# Designing a minibinder against an XdhC-CoxI domain-containing protein

The target is an XdhC-CoxI domain-containing protein from Pseudomonadota.

Target sequence: MSKKEDNNILYKAKEIIQNGSTVALATVISTWGSSPRPVGSVMLIEQNGKFYGSVSGGCIEAEVIESALKTIEDKKIRKLDFGVSNDKAWEVGLACGGKISVLIENLE

Starting binder: PKYSKKELELVYDALEIFANEYEENYDKIKDPKKYLIAVYRILVGGKAKLLDILIDILDELDDAKGPEDVLKIVRKHMRKVKKEIEKHNQ

This is the structural model for those sequences.
């Protein structure tokens, strides 16, 4: 039952669009190493910056939100690639470890 | 009138790719719902109306009892999509 988080986020996207508002959907499409969120994890970003869900457990969400707002504005699909070098893994990557690719698309 | 033929063909292709990959690799694909989301988003894109098809499949997958059941559910939806494509040929 509570494992329906992704479905709930997608239902929320439909609700926002049906109410006439604009939203972007961010999806993890690739990971390497110890990524905190698996492929298929989703994050929904509204035009006002409100968001639901997570793609990285806190590591890159700010950059994803910034790109999502640009995508809402210009409708361009964005692919963001994030990686942590092995030297940085102990400081920055303990929560985010490895590499992650996120696809960001405006929903209409 | 809800979906264009081209939109439905993309959905069919995404579901077929998912089913083929999952059948061969279910041991490596631990969360088939998330894998389907990724394949669908890459191949179909994020038009809100097309999320209806994805969400219906994800809802059924919540009750799947293993890899065979996952494939059965996805292939059922592939048949539904194919019937909708056939309506565009009439």
């Amino acid at each position: 039952m509570s494992k329906k988080e992704d479905n709930n986020i997608l239902y929320k996207a439909k609700e926002i669009i049906q109410n006439g508002s604009t939203v972007a959907l961010a999806t993890v499409i690739s990971t390497w190493g110890s990524s905190p969120r698996p492929v298929g994890s989703v994050m929904l970003i509204e035009q006002n910056g409100k968001f639901y869900g997570s793609v990285s457990g806190g590591c890159i969400e700010a950059e994803v939100i910034e790109s999502a707002l640009k995508t809402i504005e210009d409708k361009k699909i964005r692919k963001l690639d994030f990686g942590v070098s092995n030297d940085k893994a102990w400081e920055v990557g303990l929560a985010c470890g490895g590499k992650i690719s996120v696809l960001i698309e405006n929903l209409e | 009138p809800k979906y264009s033929k081209k939109e439905l063909e993309l959905v069919y292709d995404a579901l077929e790719i998912f089913a083929n990959e999952y059948e061969e690799n279910y041991d490596k694909i631990k969360d088939p719902k998330k894998y389907l989301i990724a394949v669908y988003r890459i191949l179909v894109g994020g038009k809100a109306k097309l999320l209806d098809i994805l969400i219906d499949i994800l809802d059924e997958l919540d009750d799947a009892k293993g890899p065979e059941d996952v494939l059965k559910i996805v292939r059922k939806h592939m048949r539904k999509v194919k019937k909708e494509i056939e309506k565009h040929n009439q």

All structures and outcomes here are predictions from a model, and none has been checked by experiment.

## Helices 2 and 3 and the loop between them

Replacing L with Y at position 51, in binder helix 3, is predicted to weaken binding relative to the starting design. L51 only grazes target L107, and with tyrosine the binder cannot be placed confidently. A light contact may not mean room for a ring. The starting design remains the parent, the best design so far and the basis for the next replacement.

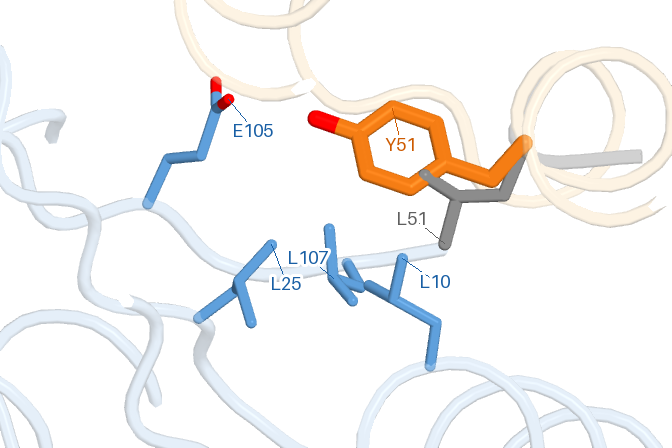
L to Y at position 51 near target L10, L25, E105 and L107, with the old side chain gray, the new one orange and target residues blue. Each close-up shows one of several predicted models, with close polar atoms joined by dashes; the text goes by what most predictions agree on, which may be fewer bonds.

With A to G at position 38, in helix 2, the design scores below the parent. A38 lies lightly against target T27, V28, V39 and G40, while the glycine design has no reliable binding mode. Glycine removes the methyl group and tends to destabilize helices, and either effect could matter.

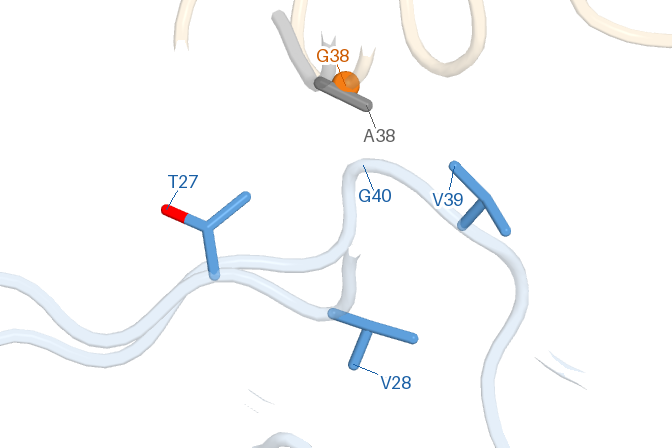
A to G at position 38, beside target T27, V28, V39 and G40.

R to Y at position 41, also in helix 2, reduces predicted binding. R41 packs against target L25 and T27, hydrogen-bonds to T27 and the L25 backbone, and forms a salt bridge with target E105. The tyrosine design's placement is uncertain, perhaps because a rigid ring cannot follow the path of a flexible chain.

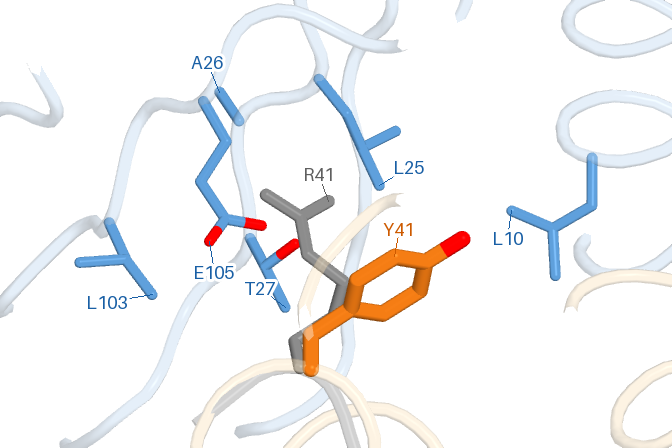
R to Y at position 41, with target L25, T27, L103 and E105.

A design combining I to Y at position 37 and A to T at position 38 scores far below the parent. In helix 2, I37 rests on target D6 and G40, next to the light contacts of A38. No dependable complex emerges once both are enlarged. Crowding is plausible, though neither replacement can be singled out.

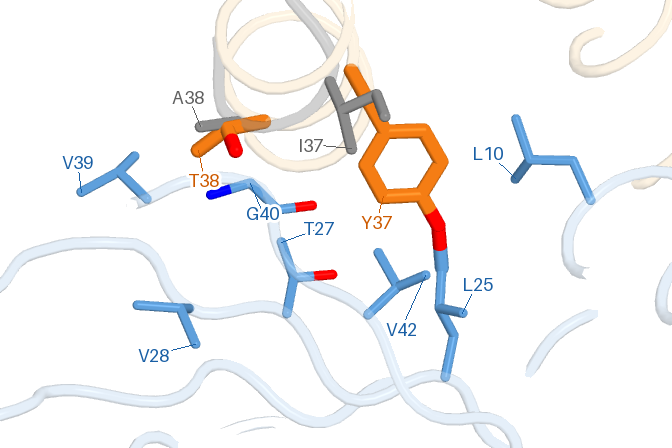
I to Y at position 37 and A to T at position 38, near target L10, T27, V39 and G40.

Pairing K to Q at position 34, in helix 2, with G to E at position 46, in the following loop, greatly reduces predicted binding. K34 makes a salt bridge with target D6 and packs against P38 and G40, although it lies near the target's positive R37. The G46 backbone hydrogen-bonds to target E105. The model cannot settle on a pose, which could reflect the lost charge pair, a strained loop or both.

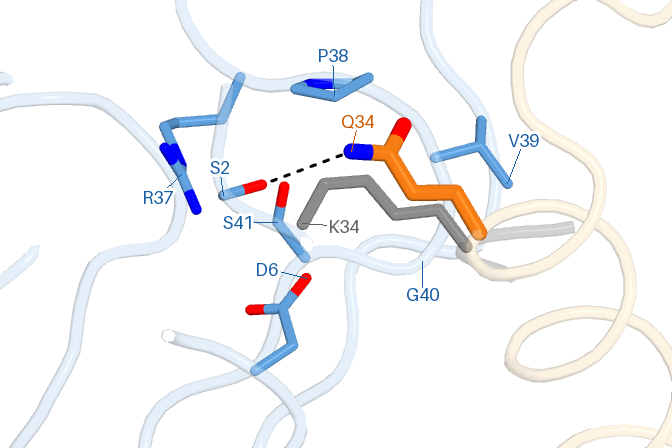
K to Q at position 34, among target D6, R37, P38 and G40.

The design with D to M at position 59, in helix 3, is predicted to bind worse. D59 hydrogen-bonds to target N7 and Y11 and also packs against that tyrosine. Methionine cannot reproduce these polar bonds, which may be why the binder's position becomes uncertain.

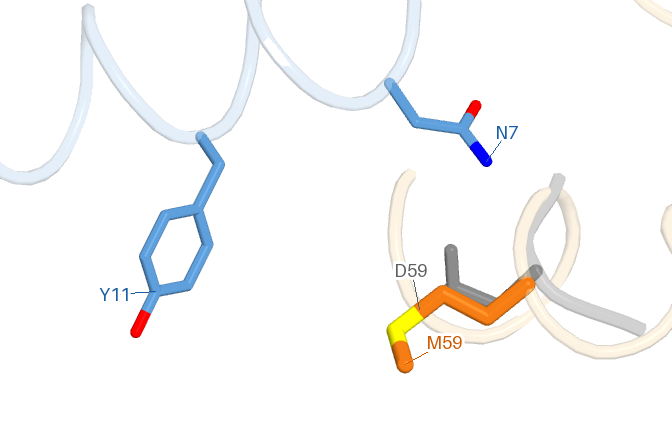
D to M at position 59, beside target N7 and Y11.

## Position 38 and helices 3 and 4

Together, A to M at position 38 and I to T at position 57 improve predicted binding. Where alanine only brushed the surface, M38 packs against target I29 and V39, and binder L54 gains a contact with target L10. An unbranched, flexible side chain seems well suited to reaching this nonpolar patch. Position 57, in helix 3, has no persistent target contact before or after. Both replacements enter the new parent.

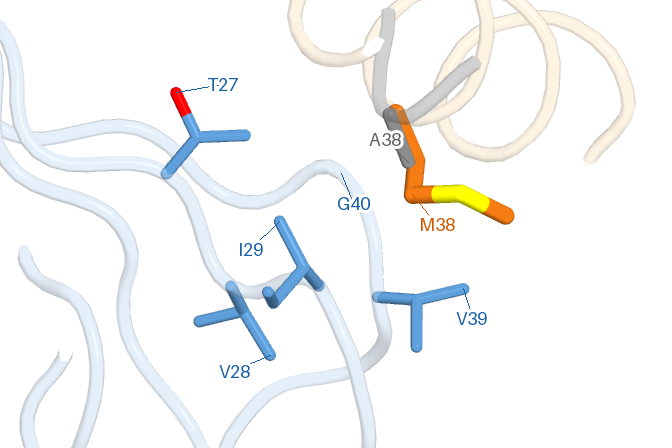
A to M at position 38, with target T27, I29 and V39.

V to T at position 70, in helix 4, leaves predicted binding essentially unchanged. The two side chains are similar in shape, and neither consistently touches the target. The parent keeps V70.

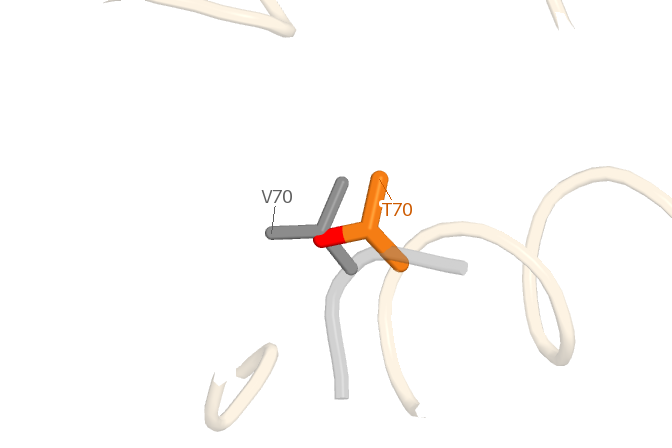
V to T at position 70, with no target residue close enough to draw.

Changing L to Y at position 58, in helix 3, is predicted to weaken binding sharply. L58 makes only glancing contact with target N7 and L10, yet the tyrosine design has no trustworthy pose. Losing such light contacts hardly explains the drop, so the ring may simply not fit.

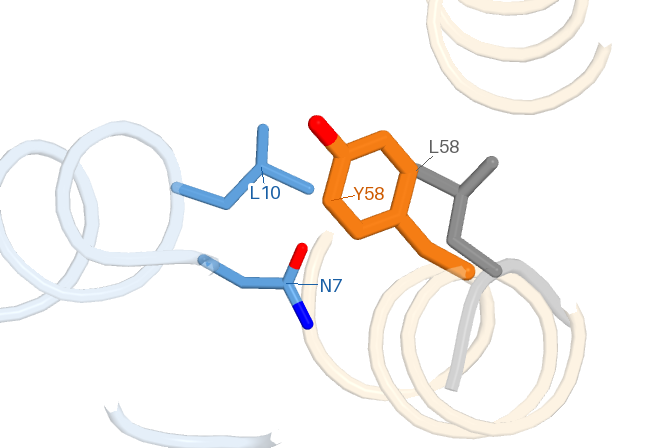
L to Y at position 58, near target N7 and L10.

Reverting M to A at position 38 gives a design that scores below the parent. Packing against target I29 and V39 gives way to the original faint contacts. Because T57 is still present, this comparison isolates the benefit of methionine, and M38 stays.

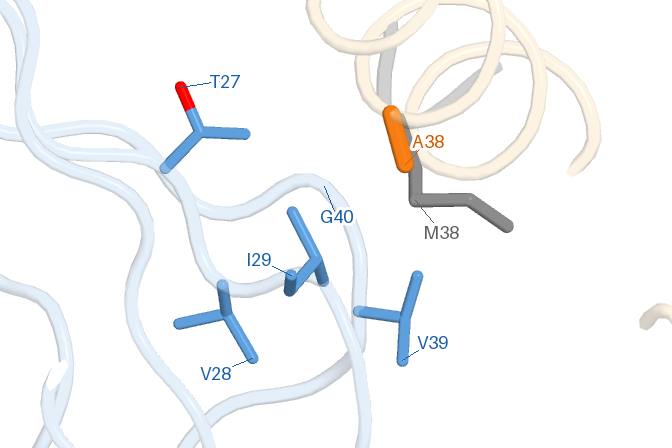
M to A at position 38, with target T27, I29 and V39.

## The loops flanking helix 2

The design with D to H at position 31, in the loop before helix 2, is predicted to bind better. D31 has no lasting target contact, whereas H31 packs against target P38. Aromatic rings often sit favorably against proline, so histidine probably extends the interface here. This design becomes the parent.

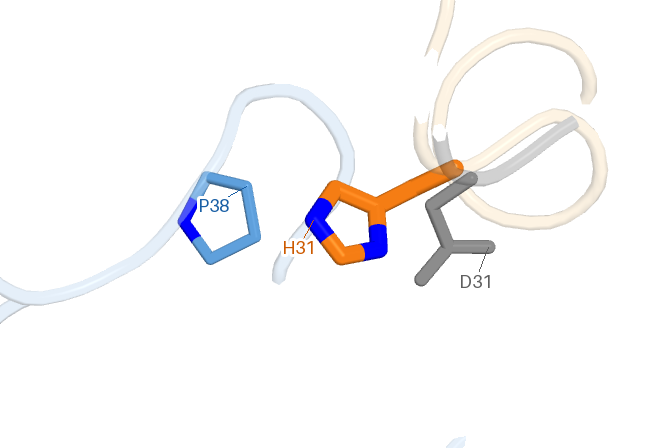
D to H at position 31, beside target P38.

After G to L at position 46, predicted binding is greatly reduced. In this parent, G46 forms a backbone-to-backbone hydrogen bond with target E108; with leucine, the complex is no longer modelled with confidence. The loop may need a backbone shape that glycine adopts easily, or lack space for a side chain. Either would also fit the earlier design carrying glutamate here.

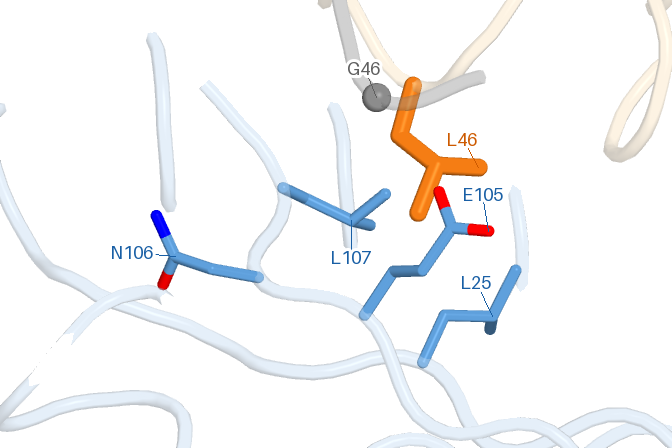
G to L at position 46, near target L25, E105, N106 and L107.

Combining H to M at position 31 with K to Y at position 34 yields a design that scores far below the parent. M31 still contacts target P38. Y34 hydrogen-bonds to target D6 and packs against D6, P38, G40 and S41, but the salt bridge is gone. Binder I37 loses its contact with target D6, while binder D52 and L58 gain packing against target K14 and N7, respectively. The added contacts may be a poor trade for the charge pair, although the two replacements cannot be separated.

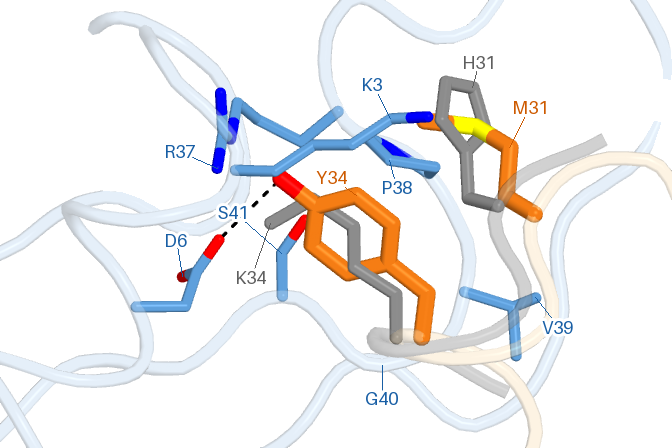
H to M at position 31 and K to Y at position 34, with target D6, R37, P38 and S41.

## Position 41 and the polar contacts of helices 2 and 3

R to M at position 41 is predicted to strengthen binding. Methionine keeps the packing against target L25 and gives up the salt bridge with target E105, while binder D59 picks up packing against target Y11. A slim, nonpolar chain may suit the leucine better, and a salt bridge does not always repay the cost of removing water from its charges. M41 is carried forward in the new parent.

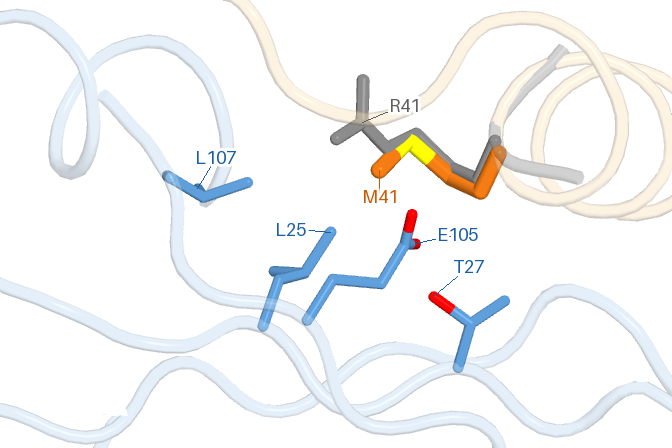
R to M at position 41, with target L25, T27, E105 and L107.

With K to L at position 34 and D to L at position 59, the design is predicted to bind much worse. Leucine can supply neither the salt bridge from K34 to target D6 nor the hydrogen bonds from D59 to target N7 and Y11, and no convincing pose is found. Either loss could be responsible.

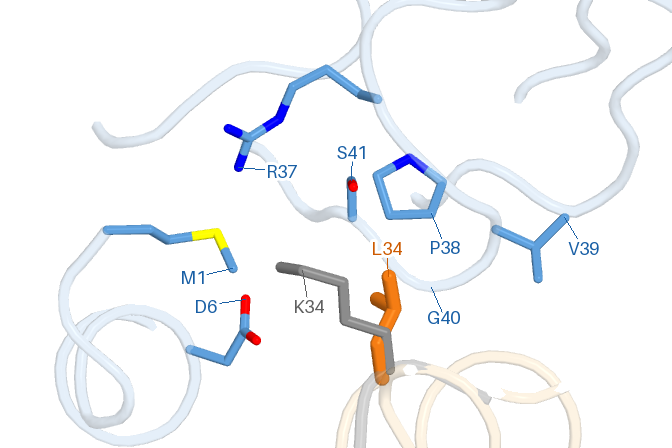
K to L at position 34, with the variant laid onto the earlier design's pose near target D6, R37, P38 and G40.

M to Y at position 41 reduces predicted binding by a wide margin. M41 rests against target L25, while tyrosine again leaves the binding mode unresolved. Since methionine does without a salt bridge, the ring's bulk or rigidity is a likelier cause than lack of charge in both tyrosine designs.

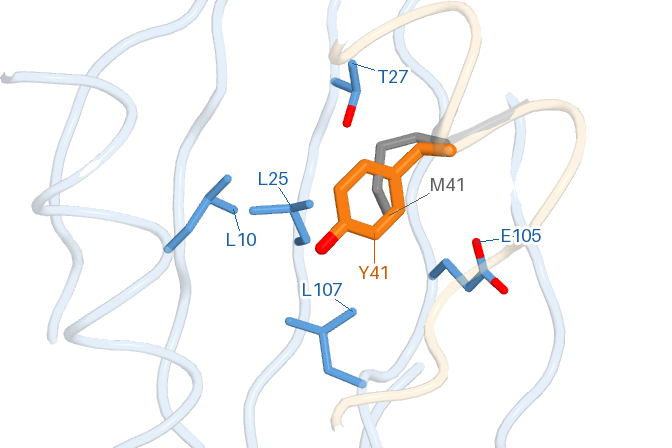
M to Y at position 41, near target L10, L25, T27 and E105.

A design with M to Q at position 41 and E to D at position 60 scores below the parent. Q41 still packs against target L25, and both it and the binder's G46 backbone gain hydrogen bonds to target E105, but binder D59 loses its packing against target Y11. Position 60, in helix 3, has no regular target contact in either form. Glutamine may be too polar for its site, though aspartate could also weaken the helix. Neither replacement is kept.

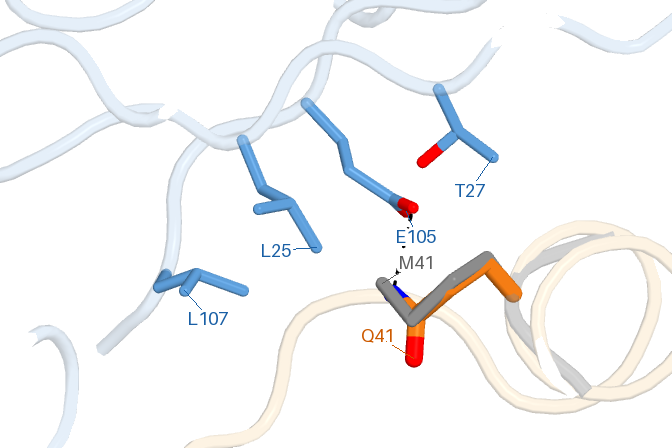
M to Q at position 41, with target L25, T27, E105 and L107.

## The whole interface

The best design carries D to H at position 31, A to M at position 38, R to M at position 41 and I to T at position 57. It scores far above the starting design, and its interface is predicted with confidence.

Final binder: PKYSKKELELVYDALEIFANEYEENYDKIKHPKKYLIMVYMILVGGKAKLLDILIDTLDELDDAKGPEDVLKIVRKHMRKVKKEIEKHNQ

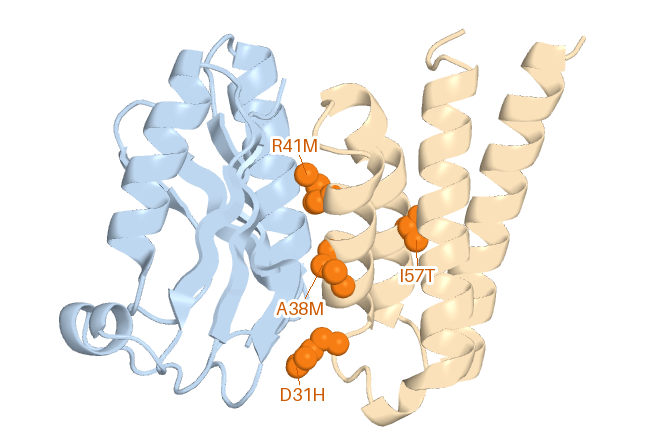
The whole final complex, with the target pale blue, the binder pale orange and side chains that differ from the start as orange spheres.

The predictions favor flexible, nonpolar side chains where helix 2 meets the target's strands: M38 against target I29 and nearby V39, and M41 against target L25, with binder I42 also on I29. In the flanking loops, they favor histidine at position 31 against target P38 and glycine at position 46, whose backbone joins that of binder A48 in bonding to target E108.

Along helix 3, the nonpolar A48, L51, L54 and I55 cover target L10, Y11, K14 and I17. Around this packing, the favored design keeps its polar partners: binder K34 and D52 form salt bridges with target D6 and K14, respectively, binder D59 bonds to target N7 and Y11, and binder K33 and D62 also reach N7. The case for lysine at position 34 rests only on paired replacements, and several of the other contacts are never varied.

The predictions argue against tyrosine at positions 41, 51 and 58, shrinking position 38, adding a side chain at position 46 and making position 59 nonpolar.